Q: What is the target, and where does the binder sit?

A: The target is dTDP-4-dehydrorhamnose reductase from Parachlamydiaceae. An 86-residue minibinder sits on a patch of helices and loops, where nonpolar side chains lie among charged ones. All structures and binding effects here are computed predictions, not experimental measurements.

Q: Here is the target sequence: MKKIWICGASGMLGSHFKRLLTDRQIPFIGNDYRDIDITQLDQVSDFVRVQKISHIINCAAYTQVDKAEAEMKQAYLVNAVGPHHLGIAGRRHGARVIHFSTDYVFDGKGRSPYTEDHSCTPMGAYGMSKLAGEMKLLDEHEYSCIIRTSWLFGLPGKNFVETMLRLMNEKEQLRIVSDQIGRPTYCQDLAEAALNLLDEEGIYHFANAFETSWYQFAKEIYRQGQEMRLIRKDCHLEPIASHEYPTPAQRPAYSTLSTKKIESQLGRTPRPWQEALADYLVSYKKYQETQQSG

The binder starts as: SLQDKLQRKALDLVADIIFSDEIDNLVDDDDDILVLVAKRDFEWSEDGNRLSVFMTLDFFKVNKKNPAERELILTKEYTLEVSEDN

How do they meet?

A: The binder's first helix lays L11, V14, A15, I18 and F19 across a target surface that includes M72, Y76, M128, L131 and M135. Binder R8, D12, D24 and R70 form salt bridges with target D139, K136, K73 and E69, respectively. Each round is compared with the parent sequence, meaning the best design so far.

Q: Round 1 makes the changes I18A, F19L and R40H. How does it fare?

A: It ranks far worse. In the parent sequence, I18 and F19 together cover target M72, K73, Y76 and L77, while R40 on the first strand only grazes the target. The variant has no reliable placement. Shrinking two nonpolar side chains plausibly leaves that patch poorly filled, but no single change can be blamed.

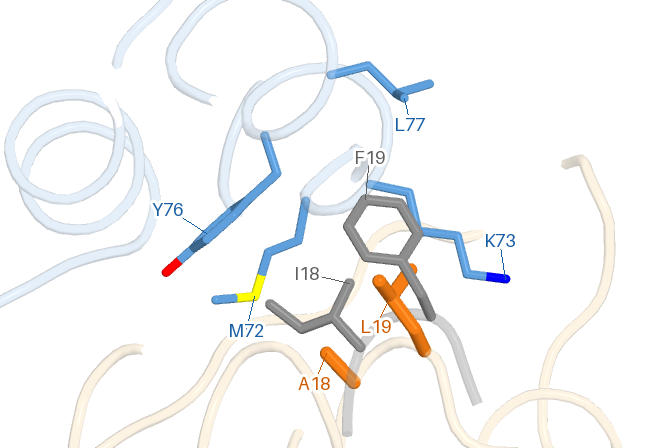
I18A and F19L, overlaid on the earlier pose, with old side chains gray, new ones orange and target M72, K73, Y76 and L77 blue. Dashes in these pictures mark polar contacts in a single prediction; a bond that most other predictions lack is treated as absent in the text.

Q: What does A38G do in round 2?

A: It comes out far ahead in the prediction and becomes the parent sequence. Neither residue at this first-strand position holds a steady target contact, though binder D32 now meets target A70 and binder A68 meets target P248. Removing a methyl group may let the strand settle differently, but the contacts do not explain so large a gain.

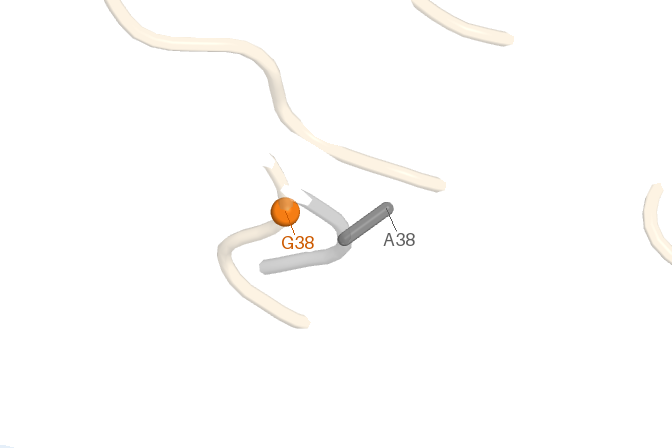
A38G in the binder.

Q: And F19Y, L36N and A68I in round 3?

A: Predicted binding is much weaker. Beforehand, binder F19 rests against target K73, Y76, L77 and V81, strand residue L36 against target G124, and loop residue A68 against target P248. Afterward, no dependable pose emerges. Adding polar groups at two nonpolar contacts may be costly, as may the bulkier loop residue.

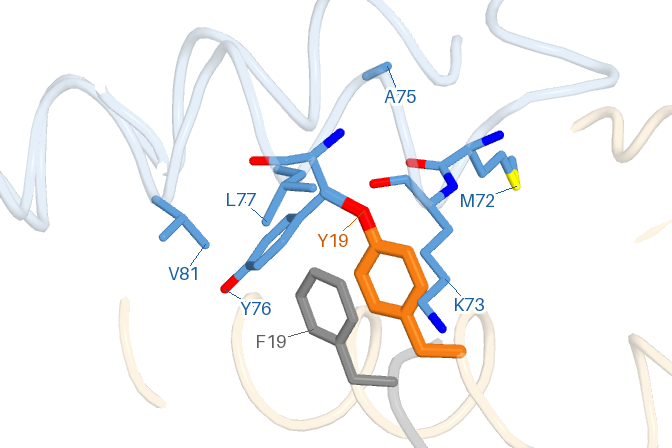
F19Y beside target K73, Y76, L77 and V81.

Q: Round 4 combines I18M, L34P and R40F. What happens?

A: Predicted binding is improved, and all three changes carry forward. The binder shifts, with M18 keeping target M72 and trading Y76 for A125. Binder P34 touches target A70, where leucine touched E69. Binder F40 lies against target M128, whereas arginine only brushed T121. An aromatic ring suits a methionine neighbor, although the credit cannot be divided among the three.

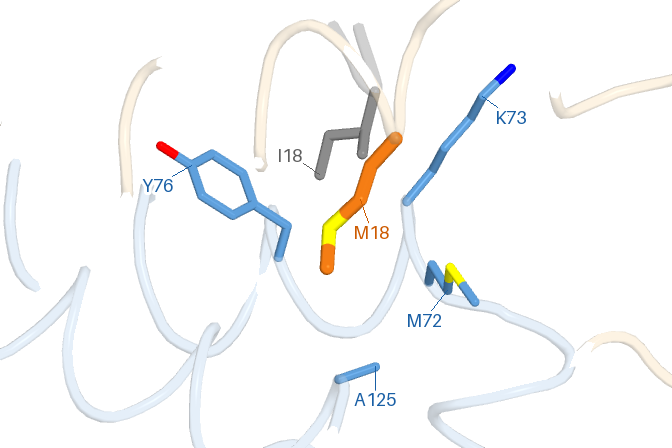
I18M with target M72, K73, Y76 and A125.

Q: How about Q7F, R8Y and F59Y in round 5?

A: The variant falls far behind in the prediction and cannot be placed with confidence. In the parent sequence, Q7 hydrogen-bonds to the target C120 backbone, R8 pairs with target D139, and F59 on the second strand contacts target M72. Tyrosine cannot replace arginine's charge, which is one possible cause, and crowding from the new rings is another.

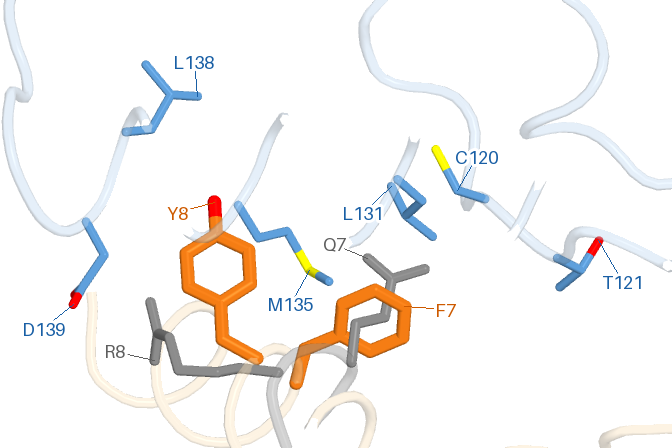
Q7F and R8Y near target C120, L131, M135 and D139.

Q: What comes of P34Q, V62A and R70L in round 6?

A: Predicted binding is greatly reduced. The pose moves and all three positions disengage. Binder P34 had touched target A70, V62 on the second strand had touched target P248, and R70 on the third had hydrogen-bonded to the backbone of target T247 and P248. A looser hold on that loop probably contributes.

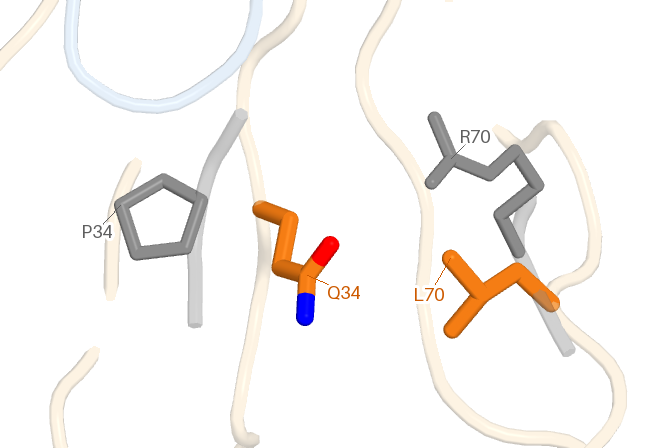
P34Q and R70L, with the old binder overlaid on the new pose.

Q: Round 7 is N25T. What is the result?

A: Predicted binding is essentially unchanged, so the parent sequence stays. Neither asparagine nor threonine at this spot in the second helix makes a lasting target contact, which may be why the swap matters little.

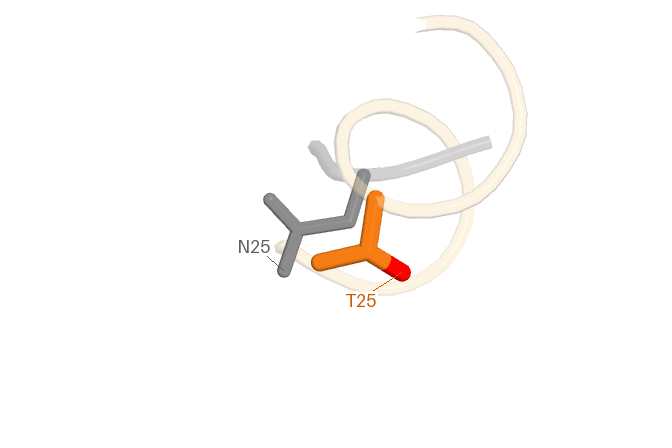
N25T in the binder.

Q: And V35E in round 8?

A: It ranks far worse. Valine on the binder's first strand nestles against target E69 and P248. Glutamate exchanges that packing for a hydrogen bond to the target Q250 backbone, and binder L11 loses target M128. The lost packing and a negative charge near target E69 likely outweigh the new bond.

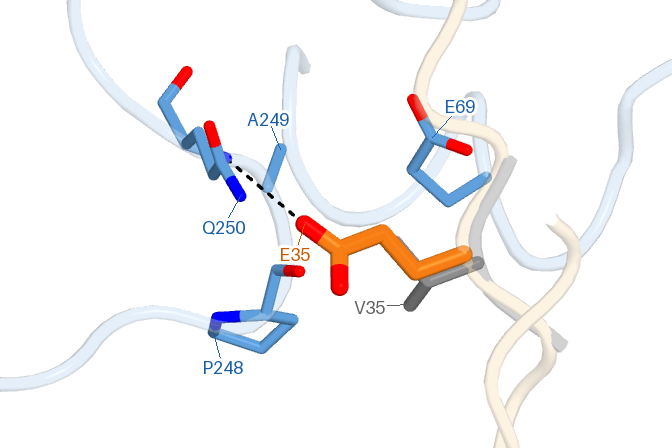
V35E among target E69, P248, A249 and Q250.

Q: Where do Q3N, L36G and F42Y leave round 9?

A: Far behind in the prediction. Binder L36 had supplied a backbone hydrogen bond to target E69 and packing against M128, while glycine only skims the surface. Binder N3 and Y42 find hydrogen bonds to the target backbone, but the pose shifts and the salt bridge from binder D12 to target K136 disappears. Losing the leucine may unseat the strand, though this round does not isolate it.

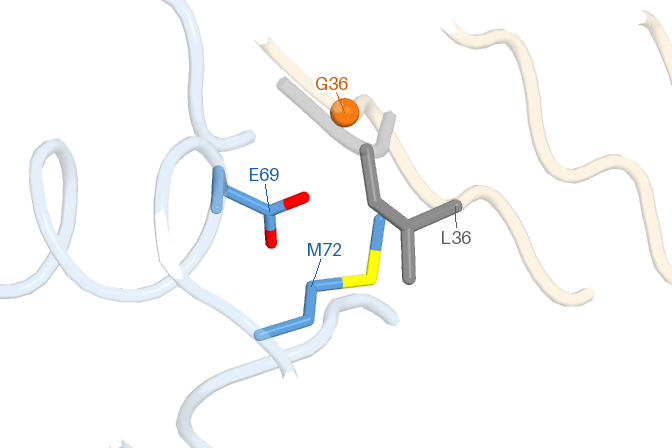
L36G near target E69 and M72, with the old binder overlaid on the new pose.

Q: Round 10 brings I33L, F40Y and P67D. How does it compare?

A: Predicted binding is much weaker. Binder position 33 lets go of target A70 and P248, and loop position 67 lets go of target P246, T247 and P248. In the shifted pose, binder Y40 keeps target M128 and adds M72 and G124. Those additions apparently fail to make up for releasing the target loop.

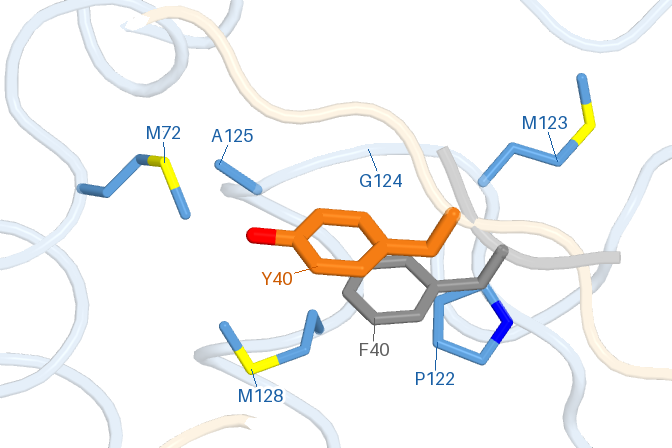
F40Y near target M72, G124 and M128, with the old binder overlaid on the new pose.

Q: What about V35I in round 11?

A: It ranks worse. Isoleucine touches target E69 and P248 just as valine does, but binder R70 loses its hydrogen bond to target T247. With the glutamate result, this suggests a snug space suited to a small nonpolar side chain.

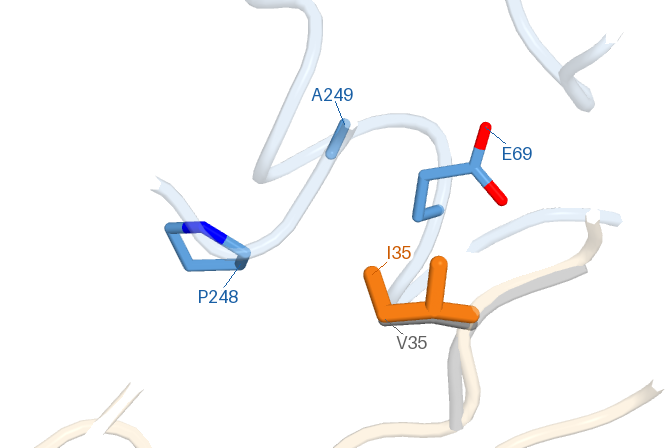
V35I beside target E69, P248 and A249.

Q: How does Q7M do in round 12?

A: Predicted binding is stronger, and the change joins the parent sequence. Glutamine in the first helix had hydrogen-bonded to the target C120 backbone and touched M135. Methionine gives up that bond but contacts both L131 and M135 of the target, while binder M18 reaches target Y76. A flexible nonpolar chain seems the better match for this greasy patch.

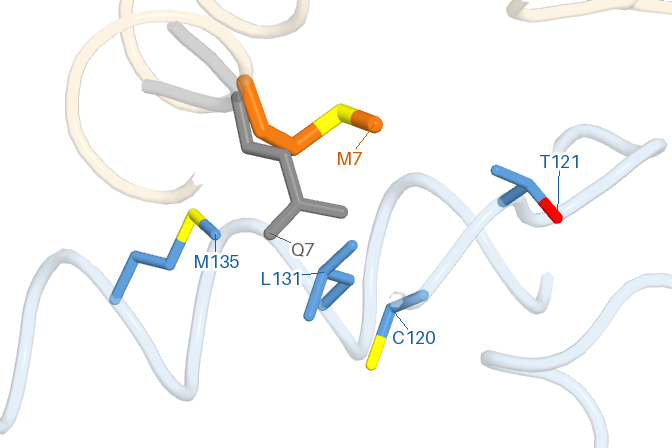
Q7M with target C120, T121, L131 and M135.

Q: And R70I in round 13?

A: Predicted binding is sharply reduced. Arginine reaches the backbone of target T247 and P248, whereas the shorter isoleucine has no side-chain donor and makes no stable contact. Binder F40 also loses target T121. This supports a need for reach and polarity here, consistent with the leucine in round 6.

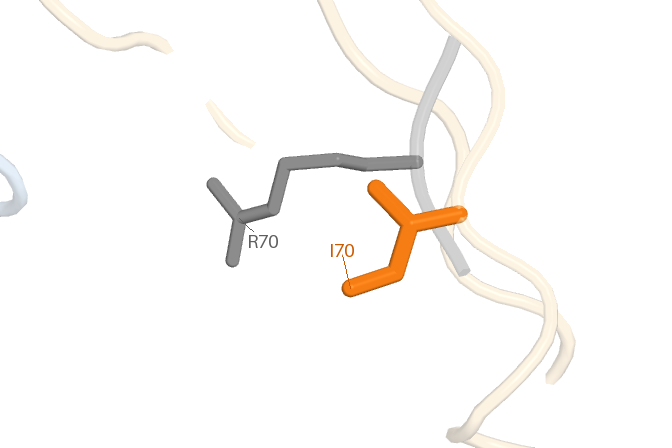
R70I, with the old binder overlaid on the new pose.

Q: What does V37E do in round 14?

A: It ranks about the same and is not kept. Valine on the first strand hardly meets target M123, while glutamate lies against target Q250 and hydrogen-bonds to it. Binder R70, however, loses its bonds to target T247 and P248, so gain and loss may cancel.

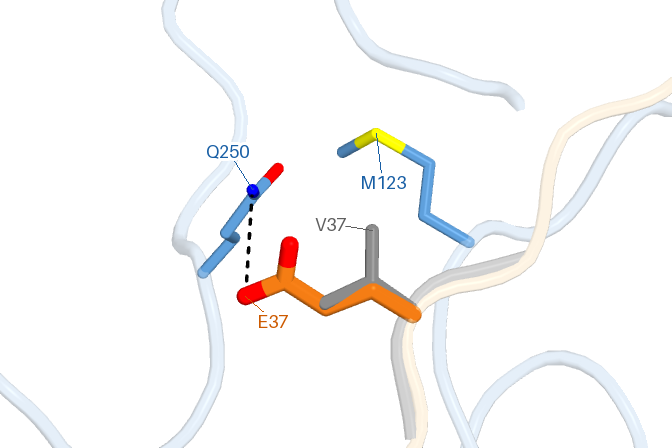
V37E with target M123 and Q250.

Q: Which design is best overall?

A: The round 12 design, carrying Q7M, I18M, L34P, A38G and R40F. It ranks far better than the start, and its interface is predicted with confidence.

Its sequence is: SLQDKLMRKALDLVADIMFSDEIDNLVDDDDDIPVLVGKFDFEWSEDGNRLSVFMTLDFFKVNKKNPAERELILTKEYTLEVSEDN

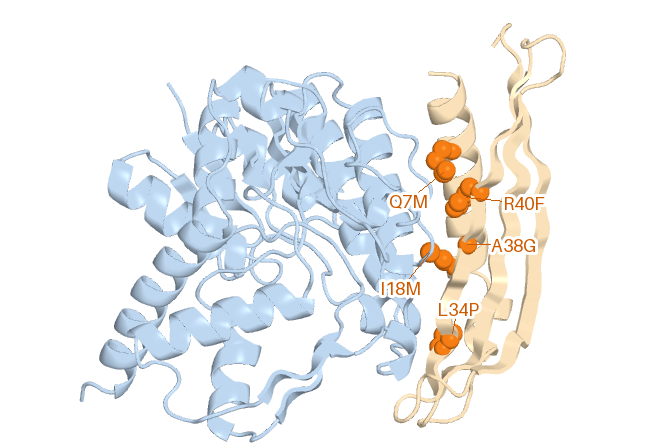
The final complex, with the target pale blue, the binder pale orange and side chains that differ from the start as orange spheres.

Q: What does this target want from a binder?

A: The predictions favor a nonpolar helix face, with binder M7, L11 and V14 covering target M128, L131 and M135, and large side chains like M18 and F19 over target M72 and Y76. Around them, binder R8, D12 and D24 complement the charges of target D139, K136 and K73.

On the binder's first strand, they favor valine at 35 and glycine at 38, which in the final model shares a backbone hydrogen bond with target M123. Binder L36 and F40 add nonpolar bulk against target M128. The target loop around P248 is held by nonpolar I33, V62 and P67 and by the long hydrogen-bond donor R70. The evidence is most direct for binder positions 7, 35, 38 and 70, where single changes move the outcome.

The predictions disfavor negative charge or extra bulk at 35 and a short nonpolar residue at 70. Less certainly, since those changes come in groups, they also argue against shrinking 18 and 19, stripping the leucine from 36, removing the charge at 8, or giving up the packing at 33 and 67.